Antibody substitutions at an interface with HypA

The target is the hydrogenase maturation nickel metallochaperone HypA from an unclassified Candidatus Omnitrophota: MHETHLIKNILKYLEEEEKVSSRKIRKVYIALSEFGGISREHFLEHYRQESRGSRWNNLDIEFKKRIFGPELEITRIDFNPLN

The starting design is an antibody Fv: VH: EVQLQESGPSLVKPSQTLSLTCSVTGDSLTLHSWSWIRKFPGNKLEYMGYIELLDDRDYHPSLKSRISITRDTSKNQYYLQLNSVTTEDTATYYCARIFGLYWGQGTSVTVSS VL: DIVLTQSPATLSVTPGDSVSLSCRASQSIGKALHWYQQKSHESPRLLIKYASIRNSGIPSRFSGSGSGTDFTLSINSVETEDFGMYFCQQQYTKSVTFGGGTKLEIK

Modelled complex:
């Protein structure tokens, strides 16, 4: 499935971002293109399958729809606060 | 199944306003962006503009001064108005969902005196 | 505006030939490039979205590749129903633009 490849790349990216930053990711913001046809519900269904058994399975994800640009894009990442 | 159908005059005189209607079935206008695209003689395609949620609109810069796209959600129709037409506006006009996911059948419009 | 340049303008082939159509963008557009087919007296039909993803119902003989500025539509073993116009389109910005088209015609 095309979505499976996208999600595997997302998970790899998030793991790398935590490693580089030495911080825990709290929330991710994802833009989905209306033209691409990926719905929030369809994305989450595949995301839960691909993230099963990992800490990413319960990640807080916020979605927005766009009418142009990439099919799927991470637009923002929030980390846990520093002490 | 989403279907789009253009309707309107096939002949318009220079300096007049071209008015076209797109009738949509199988989807609601309120949920997506809806566009007008035209094809000139010689097979050149031009994006003209769109209307989306909350009547947000955007138009091709070259048409901005004379184009208007509106909608009537109760009829599930959206409209093109192109003012002050010239012979250079002769084209086949298409309505389209989201810049070309679905296309209407097209309506041929000739601008001639 | 992002200019899309398609080449060749016309491609004459015999059914069964394999062909490649080029689309080049005036700036990087990532993978936000789509391919359309328009046969005589028909509306355009979406073939490939996001450079390489076949739209639903499109035969597997159609494929797309590329990213950035250089994109290719490939047709493996052209069939008689494939003749017509092919357009690329970018949706990288809201100022959507099309290429000038490639005519695929029978030799």
């Amino acid at each position: 499935m095309h979505e499976t490849h996208l999600i595997k790349n997302i998970l790899k990216y998030l793991e790398e971002e935590e490693k580089v930053s030495s911080r825990k990711i709290r929330k991710v913001y994802i833009a989905l293109s209306e033209f691409g046809g990926i719905s929030r519900e369809h994305f989450l269904e595949h995301y839960r399958q691909e993230s099963r058994g990992s800490r990413w399975n319960n990640l807080d994800i916020e979605f927005k729809k766009r009418i142009f640009g990439p099919e799927l894009e991470i637009t923002r990442i929030d980390f846990n606060p520093l002490n | 199944e989403v279907q789009l159908q253009e309707s309107g005059p096939s002949l318009v005189k220079p300096s007049q306003t071209l008015s076209l209607t797109c009738s949509v079935t199988g989807d609601s206008l309120t949920l997506h962006s809806w566009s007008w695209i035209r094809k000139f003689p010689g097979n050149k395609l031009e994006y003209m503009g769109y209307i989306e949620l909350l009547d947000d609109r955007d138009y091709h810069p070259s048409l901005k001064s004379r184009i208007s796209i509106t909608r009537d959600t109760s009829k599930n129709q959206y409209y093109l108005q192109l003012n002050s037409v010239t012979t250079e506006d002769t084209a086949t006009y298409y309505c389209a969902r989201i810049f070309g996911l679905y296309w209407g059948q097209g309506t041929s419009v000739t601008v001639s005196s | 505006d992002i200019v899309l340049t398609q080449s060749p303008a016309t491609l004459s082939v015999t059914p069964g030939d394999s062909v490649s159509l080029s689309c080049r963008a005036s700036q990087s557009i990532g993978k936000a490039l789509h391919w359309y087919q328009q046969k005589s007296h028909e509306s355009p039909r979406l073939l490939i979205k996001y450079a390489s993803i076949r739209n639903s119902g499109i035969p597997s003989r159609f494929s797309g590749s590329g990213s950035g500025t250089d994109f290719t539509l490939s047709i493996n073993s052209v069939e008689t129903e494939d003749f017509g116009m092919y357009f690329c389109q970018q949706q990288y910005t809201k100022s959507v633009t099309f290429g000038g088209g490639t005519k695929l015609e029978i030799k």

Binder residues are marked HC (heavy chain) or LC (light chain), numbered sequentially along each; unmarked residues are the target's. Both chains surround Phe35, which sits in a helix. Along a neighbouring target loop, HC meets Ile67 while LC follows Phe68 through Glu71.

All structures and binding effects here are predicted, not measured. Each trial modifies the parent, the best design so far, and only improvements carry forward.

Trial 1. Asparagine goes in place of HC Ser33 and HC Glu52, and glycine in place of LC Tyr92. The originals graze Glu34 and Ile67, Ile67 alone, and Phe68 and Gly69, respectively. Is the target held more firmly? Result: No, far less firmly, by prediction. No reliable pose emerges, and the responsible substitution cannot be identified.

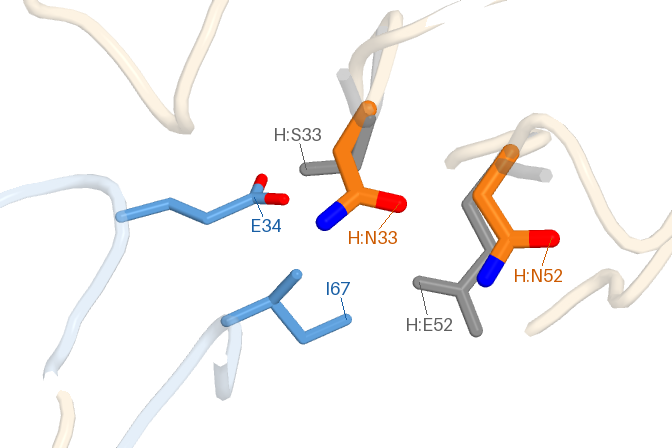
Asparagines at HC 33 and 52, overlaid on the parent's pose near Glu34 and Ile67, with old side chains gray, new ones orange and target residues blue. These views use one predicted model apiece and draw its polar contacts as dashes; the discussion ignores those that don't recur across predictions.

Trial 2. Valine goes in place of HC Ile98, which packs against Glu34 and Phe35, and phenylalanine in place of HC Leu101, also against Phe35. Is this a downgrade? Result: Yes, a large predicted downgrade, with no dependable pose. The added ring may crowd Phe35, but neither substitution is isolated.

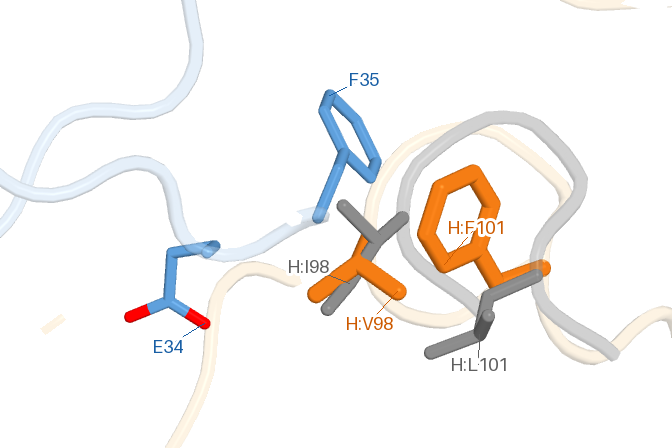
HC Val98 and HC Phe101 with Glu34 and Phe35.

Trial 3. Valine goes in place of LC Ala32, which brushes Gly69, and leucine in place of LC Tyr92, which brushes Phe68 and Gly69. Is affinity lost or gained? Result: Predicted affinity is gained, making this the parent. LC Val32 packs against Gly69 and Pro70, LC Leu92 stays peripheral, and LC Tyr50 gains a hydrogen bond to Gly36's backbone. Valine plausibly fills spare space, though the pair shares the credit.

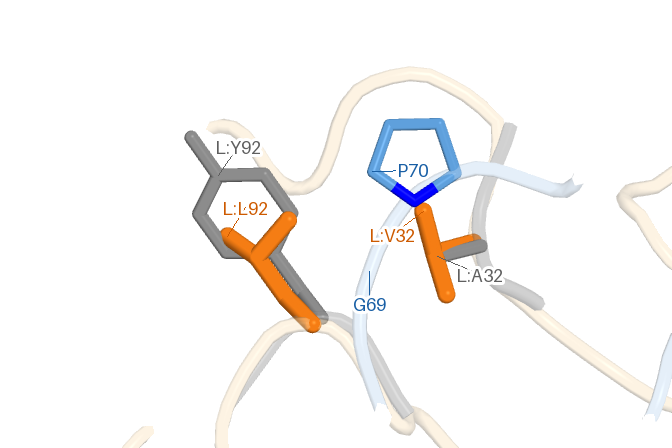
LC Val32 and LC Leu92 with Gly69 and Pro70.

Trial 4. Proline goes in place of HC Phe99, which rests on Ile67 and Phe68; aspartate in place of HC Leu101, beside Phe35; and tyrosine in place of LC Leu92, near Phe68 and Gly69. Is binding compromised? Result: Yes, severely in the model, which finds no convincing pose. Proline may distort CDR-H3 while removing aromatic packing, but the cause is uncertain.

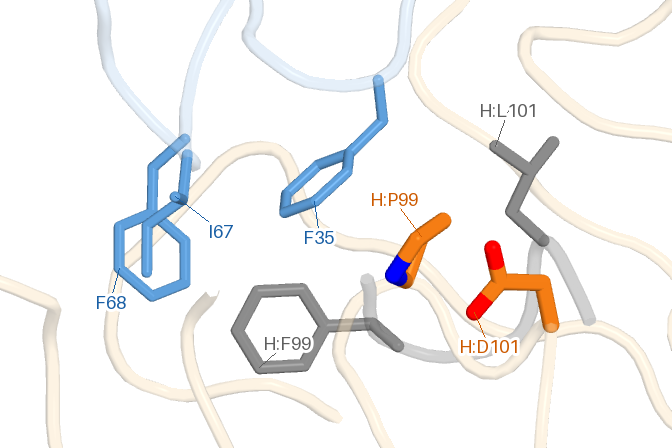
HC Pro99 and HC Asp101 with Phe35, Ile67 and Phe68.

Trial 5. Leucine goes in place of HC Tyr50, which lies against Ile67 and Phe68; tryptophan in place of HC Gly100, which grazes Phe35; and asparagine in place of LC Leu92, near Phe68 and Gly69. What happens to affinity? Result: Predicted affinity drops sharply, and placement becomes uncertain. Lost ring packing and crowding by tryptophan could both contribute.

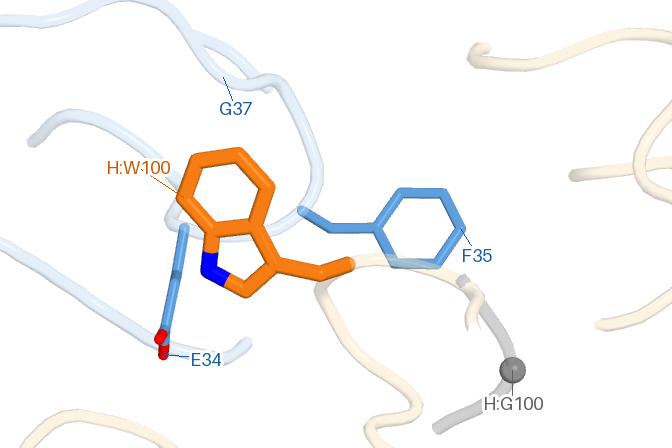
HC Trp100 overlaid on the parent's pose near Glu34, Phe35 and Gly37.

Trial 6. Does serine in place of HC Glu52, which only skims Ile67, give a firmer hold? Result: Yes, the predicted hold is firmer, and serine joins the parent. It also skims Ile67, while HC His32 loses a hydrogen bond to Glu34. The contacts do not explain the gain; removing charge beside a hydrophobic residue may help.

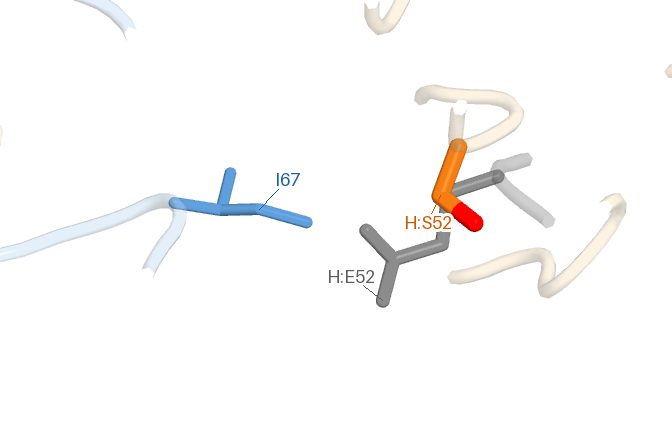
HC Ser52 with Ile67.

Trial 7. Is proline in place of HC Ile98, which lies against Glu34 and Phe35, a downgrade? Result: Yes, a steep computed downgrade, without a trustworthy pose. Proline restricts the backbone and lacks an amide hydrogen, so it may misshape CDR-H3.

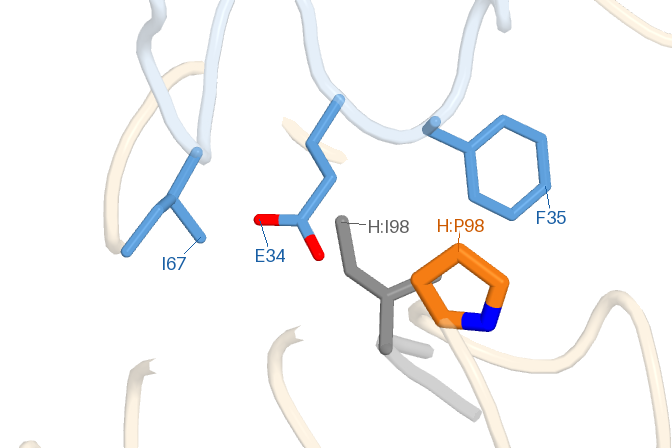
HC Pro98 overlaid on the parent's pose near Glu34, Phe35 and Ile67.

Trial 8. Does asparagine in place of HC Tyr50, which packs against Ile67, lose or gain affinity? Result: It loses much predicted affinity, and no pose is reliable. A short polar side chain probably cannot replace the ring's broad surface, consistent with the leucine variant in trial 5.

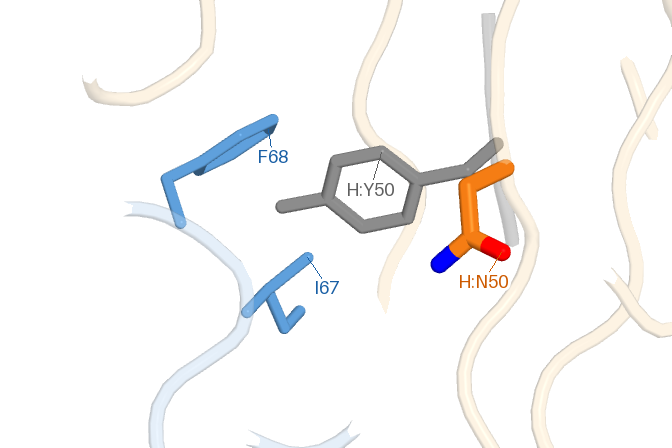
HC Asn50 overlaid on the parent's pose near Ile67 and Phe68.

Trial 9. Does aspartate in place of HC Leu53, which brushes Glu34, compromise binding? Result: No, it strengthens predicted binding and enters the parent. HC Asp53 forms a salt bridge with Lys65 on a target strand, likely turning a marginal hydrophobic contact into a useful charge pair.

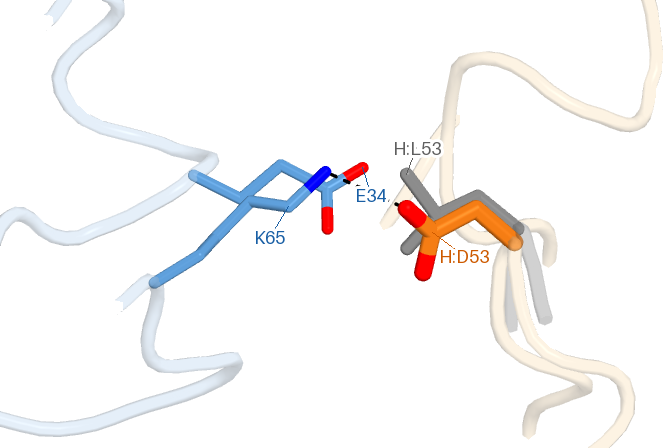
HC Asp53 with Glu34 and Lys65.

Trial 10. Lysine goes in place of HC His32, which grazes Glu34; tryptophan in place of LC His34, against Phe35; and phenylalanine in place of LC Lys94, against Phe68. What happens to affinity? Result: Computed affinity falls greatly. The new rings keep those partners, but the lysine finds none. Despite gains elsewhere, HC Ser33 loses its hydrogen bonds to Glu34 and HC Tyr50 leaves Ile67. Added bulk may shift the target.

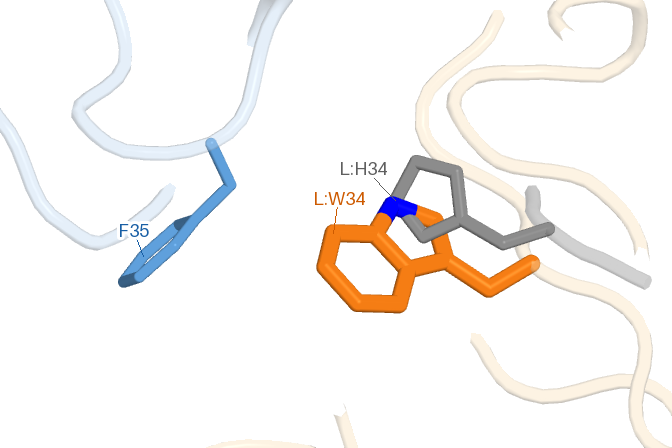
LC Trp34 with Phe35.

Trial 11. LC Tyr50 hydrogen-bonds to Ser33 and Gly36's backbone, and packs against Phe35, Gly36, Pro70 and Glu71. Does valine in its place hold the target more firmly? Result: No, the modelled hold is far weaker. Valine reaches only Gly36 and Glu71. LC Leu92 settles against Gly69, but LC Val32 leaves Pro70 and HC Ser33 loses its bonds to Glu34. Tyrosine's ring and hydroxyl apparently tie both target segments to the binder.

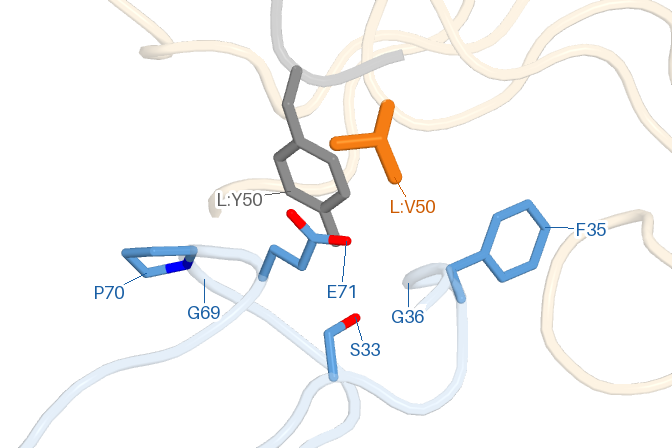
LC Val50 with Ser33, Phe35, Gly36, Gly69, Pro70 and Glu71.

Trial 12. Aspartate goes in place of HC Leu101 and serine in place of LC Gln91, both against Phe35, with proline in place of LC Lys94, against Phe68. LC Gln91 also bonds backbone to backbone with Gly69. Is this a downgrade? Result: No, a predicted upgrade and the new parent. Aspartate and proline retain their partners; serine keeps only the backbone bond. HC Phe99 now reaches Phe35, and LC Lys49 bonds to that residue's backbone, while LC Tyr50 loses its Gly36 bond. Trimming the pocket may seat Phe35 better, though no substitution is isolated.

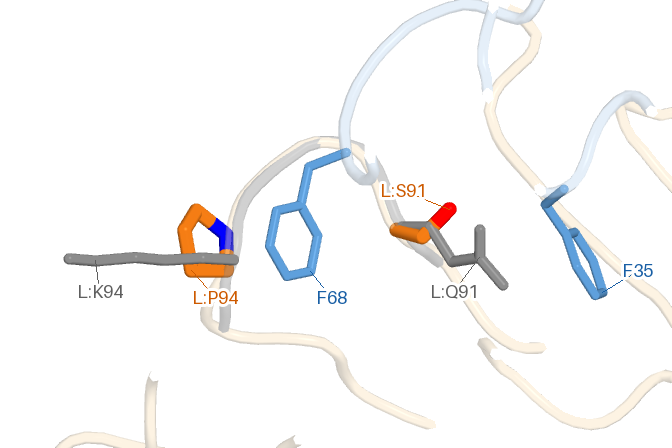
LC Ser91 and LC Pro94 with Phe35 and Phe68.

Trial 13. Does tyrosine in place of HC Gly100, lightly touching Phe35, lose or gain affinity? Result: It loses heavily in the prediction. Tyrosine makes no lasting target contact, HC Ile98 gains Ile67, and both HC Ile98 and HC Asp101 leave Phe35. Like tryptophan earlier, a large ring probably disturbs the loop.

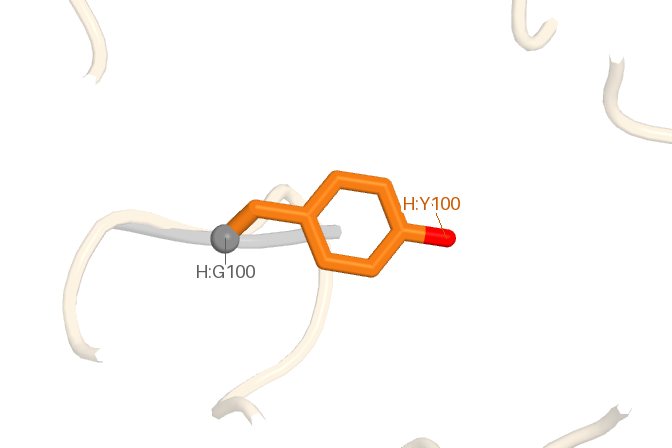
HC Tyr100, with no target residue close enough to draw.

Trial 14. Isoleucine goes in place of HC Leu31, which brushes Glu34 and Lys65; leucine in place of LC Thr93, which brushes Phe68; and alanine in place of LC Pro94, packed against Phe68. Is binding compromised? Result: No, predicted binding is about the same, and the parent stays. Only the slight Lys65 contact disappears, suggesting tolerant positions.

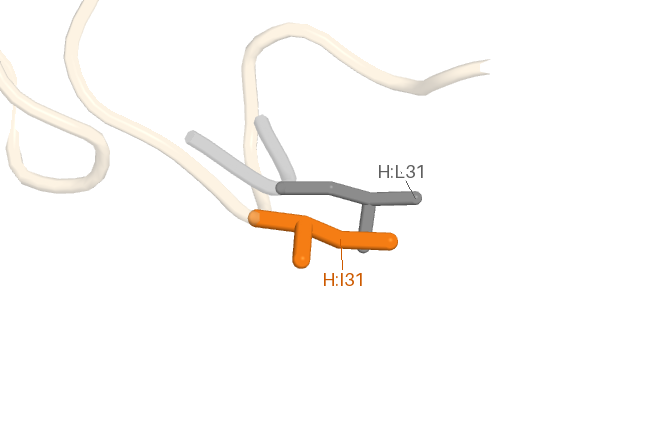
HC Ile31, with no target residue close enough to draw.

Trial 15. What does glycine in place of HC Ile98, packed against Glu34 and Phe35, do to affinity? Result: Predicted affinity is essentially unchanged, so isoleucine stays. Glycine merely grazes both residues. That packing seems dispensable here, which points to backbone restriction as proline's problem.

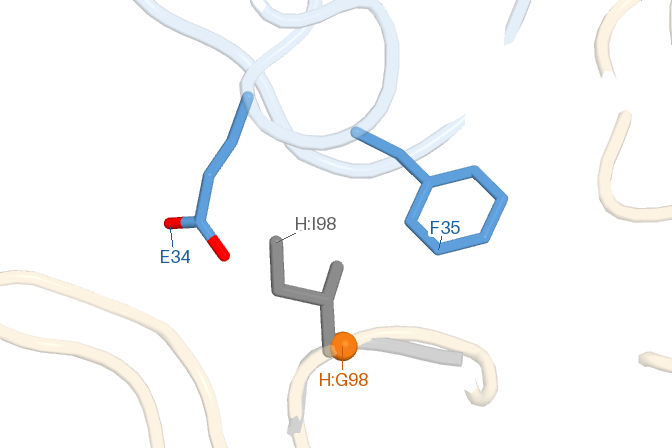
HC Gly98 with Glu34 and Phe35.

The best design comes from trial 12, incorporates trials 3, 6 and 9, and is predicted to bind far better than the start: VH: EVQLQESGPSLVKPSQTLSLTCSVTGDSLTLHSWSWIRKFPGNKLEYMGYISDLDDRDYHPSLKSRISITRDTSKNQYYLQLNSVTTEDTATYYCARIFGDYWGQGTSVTVSS VL: DIVLTQSPATLSVTPGDSVSLSCRASQSIGKVLHWYQQKSHESPRLLIKYASIRNSGIPSRFSGSGSGTDFTLSINSVETEDFGMYFCQQSLTPSVTFGGGTKLEIK

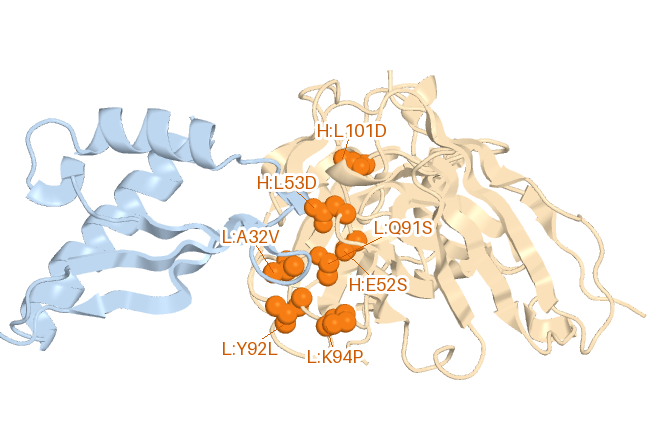
The final complex, target pale blue and binder pale orange, with substituted side chains as orange spheres.

The predictions favor enclosing Phe35, covering Ile67 and Phe68, and adding polar contacts around them. Keep tyrosine at LC 50, spanning Ser33 to Pro70, and aromatic rings at HC 50 and, less certainly, HC 99. Pair aspartate at HC 53 with Lys65, keep HC 52 small and neutral, and preserve HC Ser33's bonds to Glu34. LC Val32 against Pro70 and the trimmed Phe35 pocket are favored as parts of combinations, with LC 91 and 92 bonding to Gly69 through their backbones. Avoid proline at HC 98, large rings at HC 100 and, probably, extra bulk around Phe35.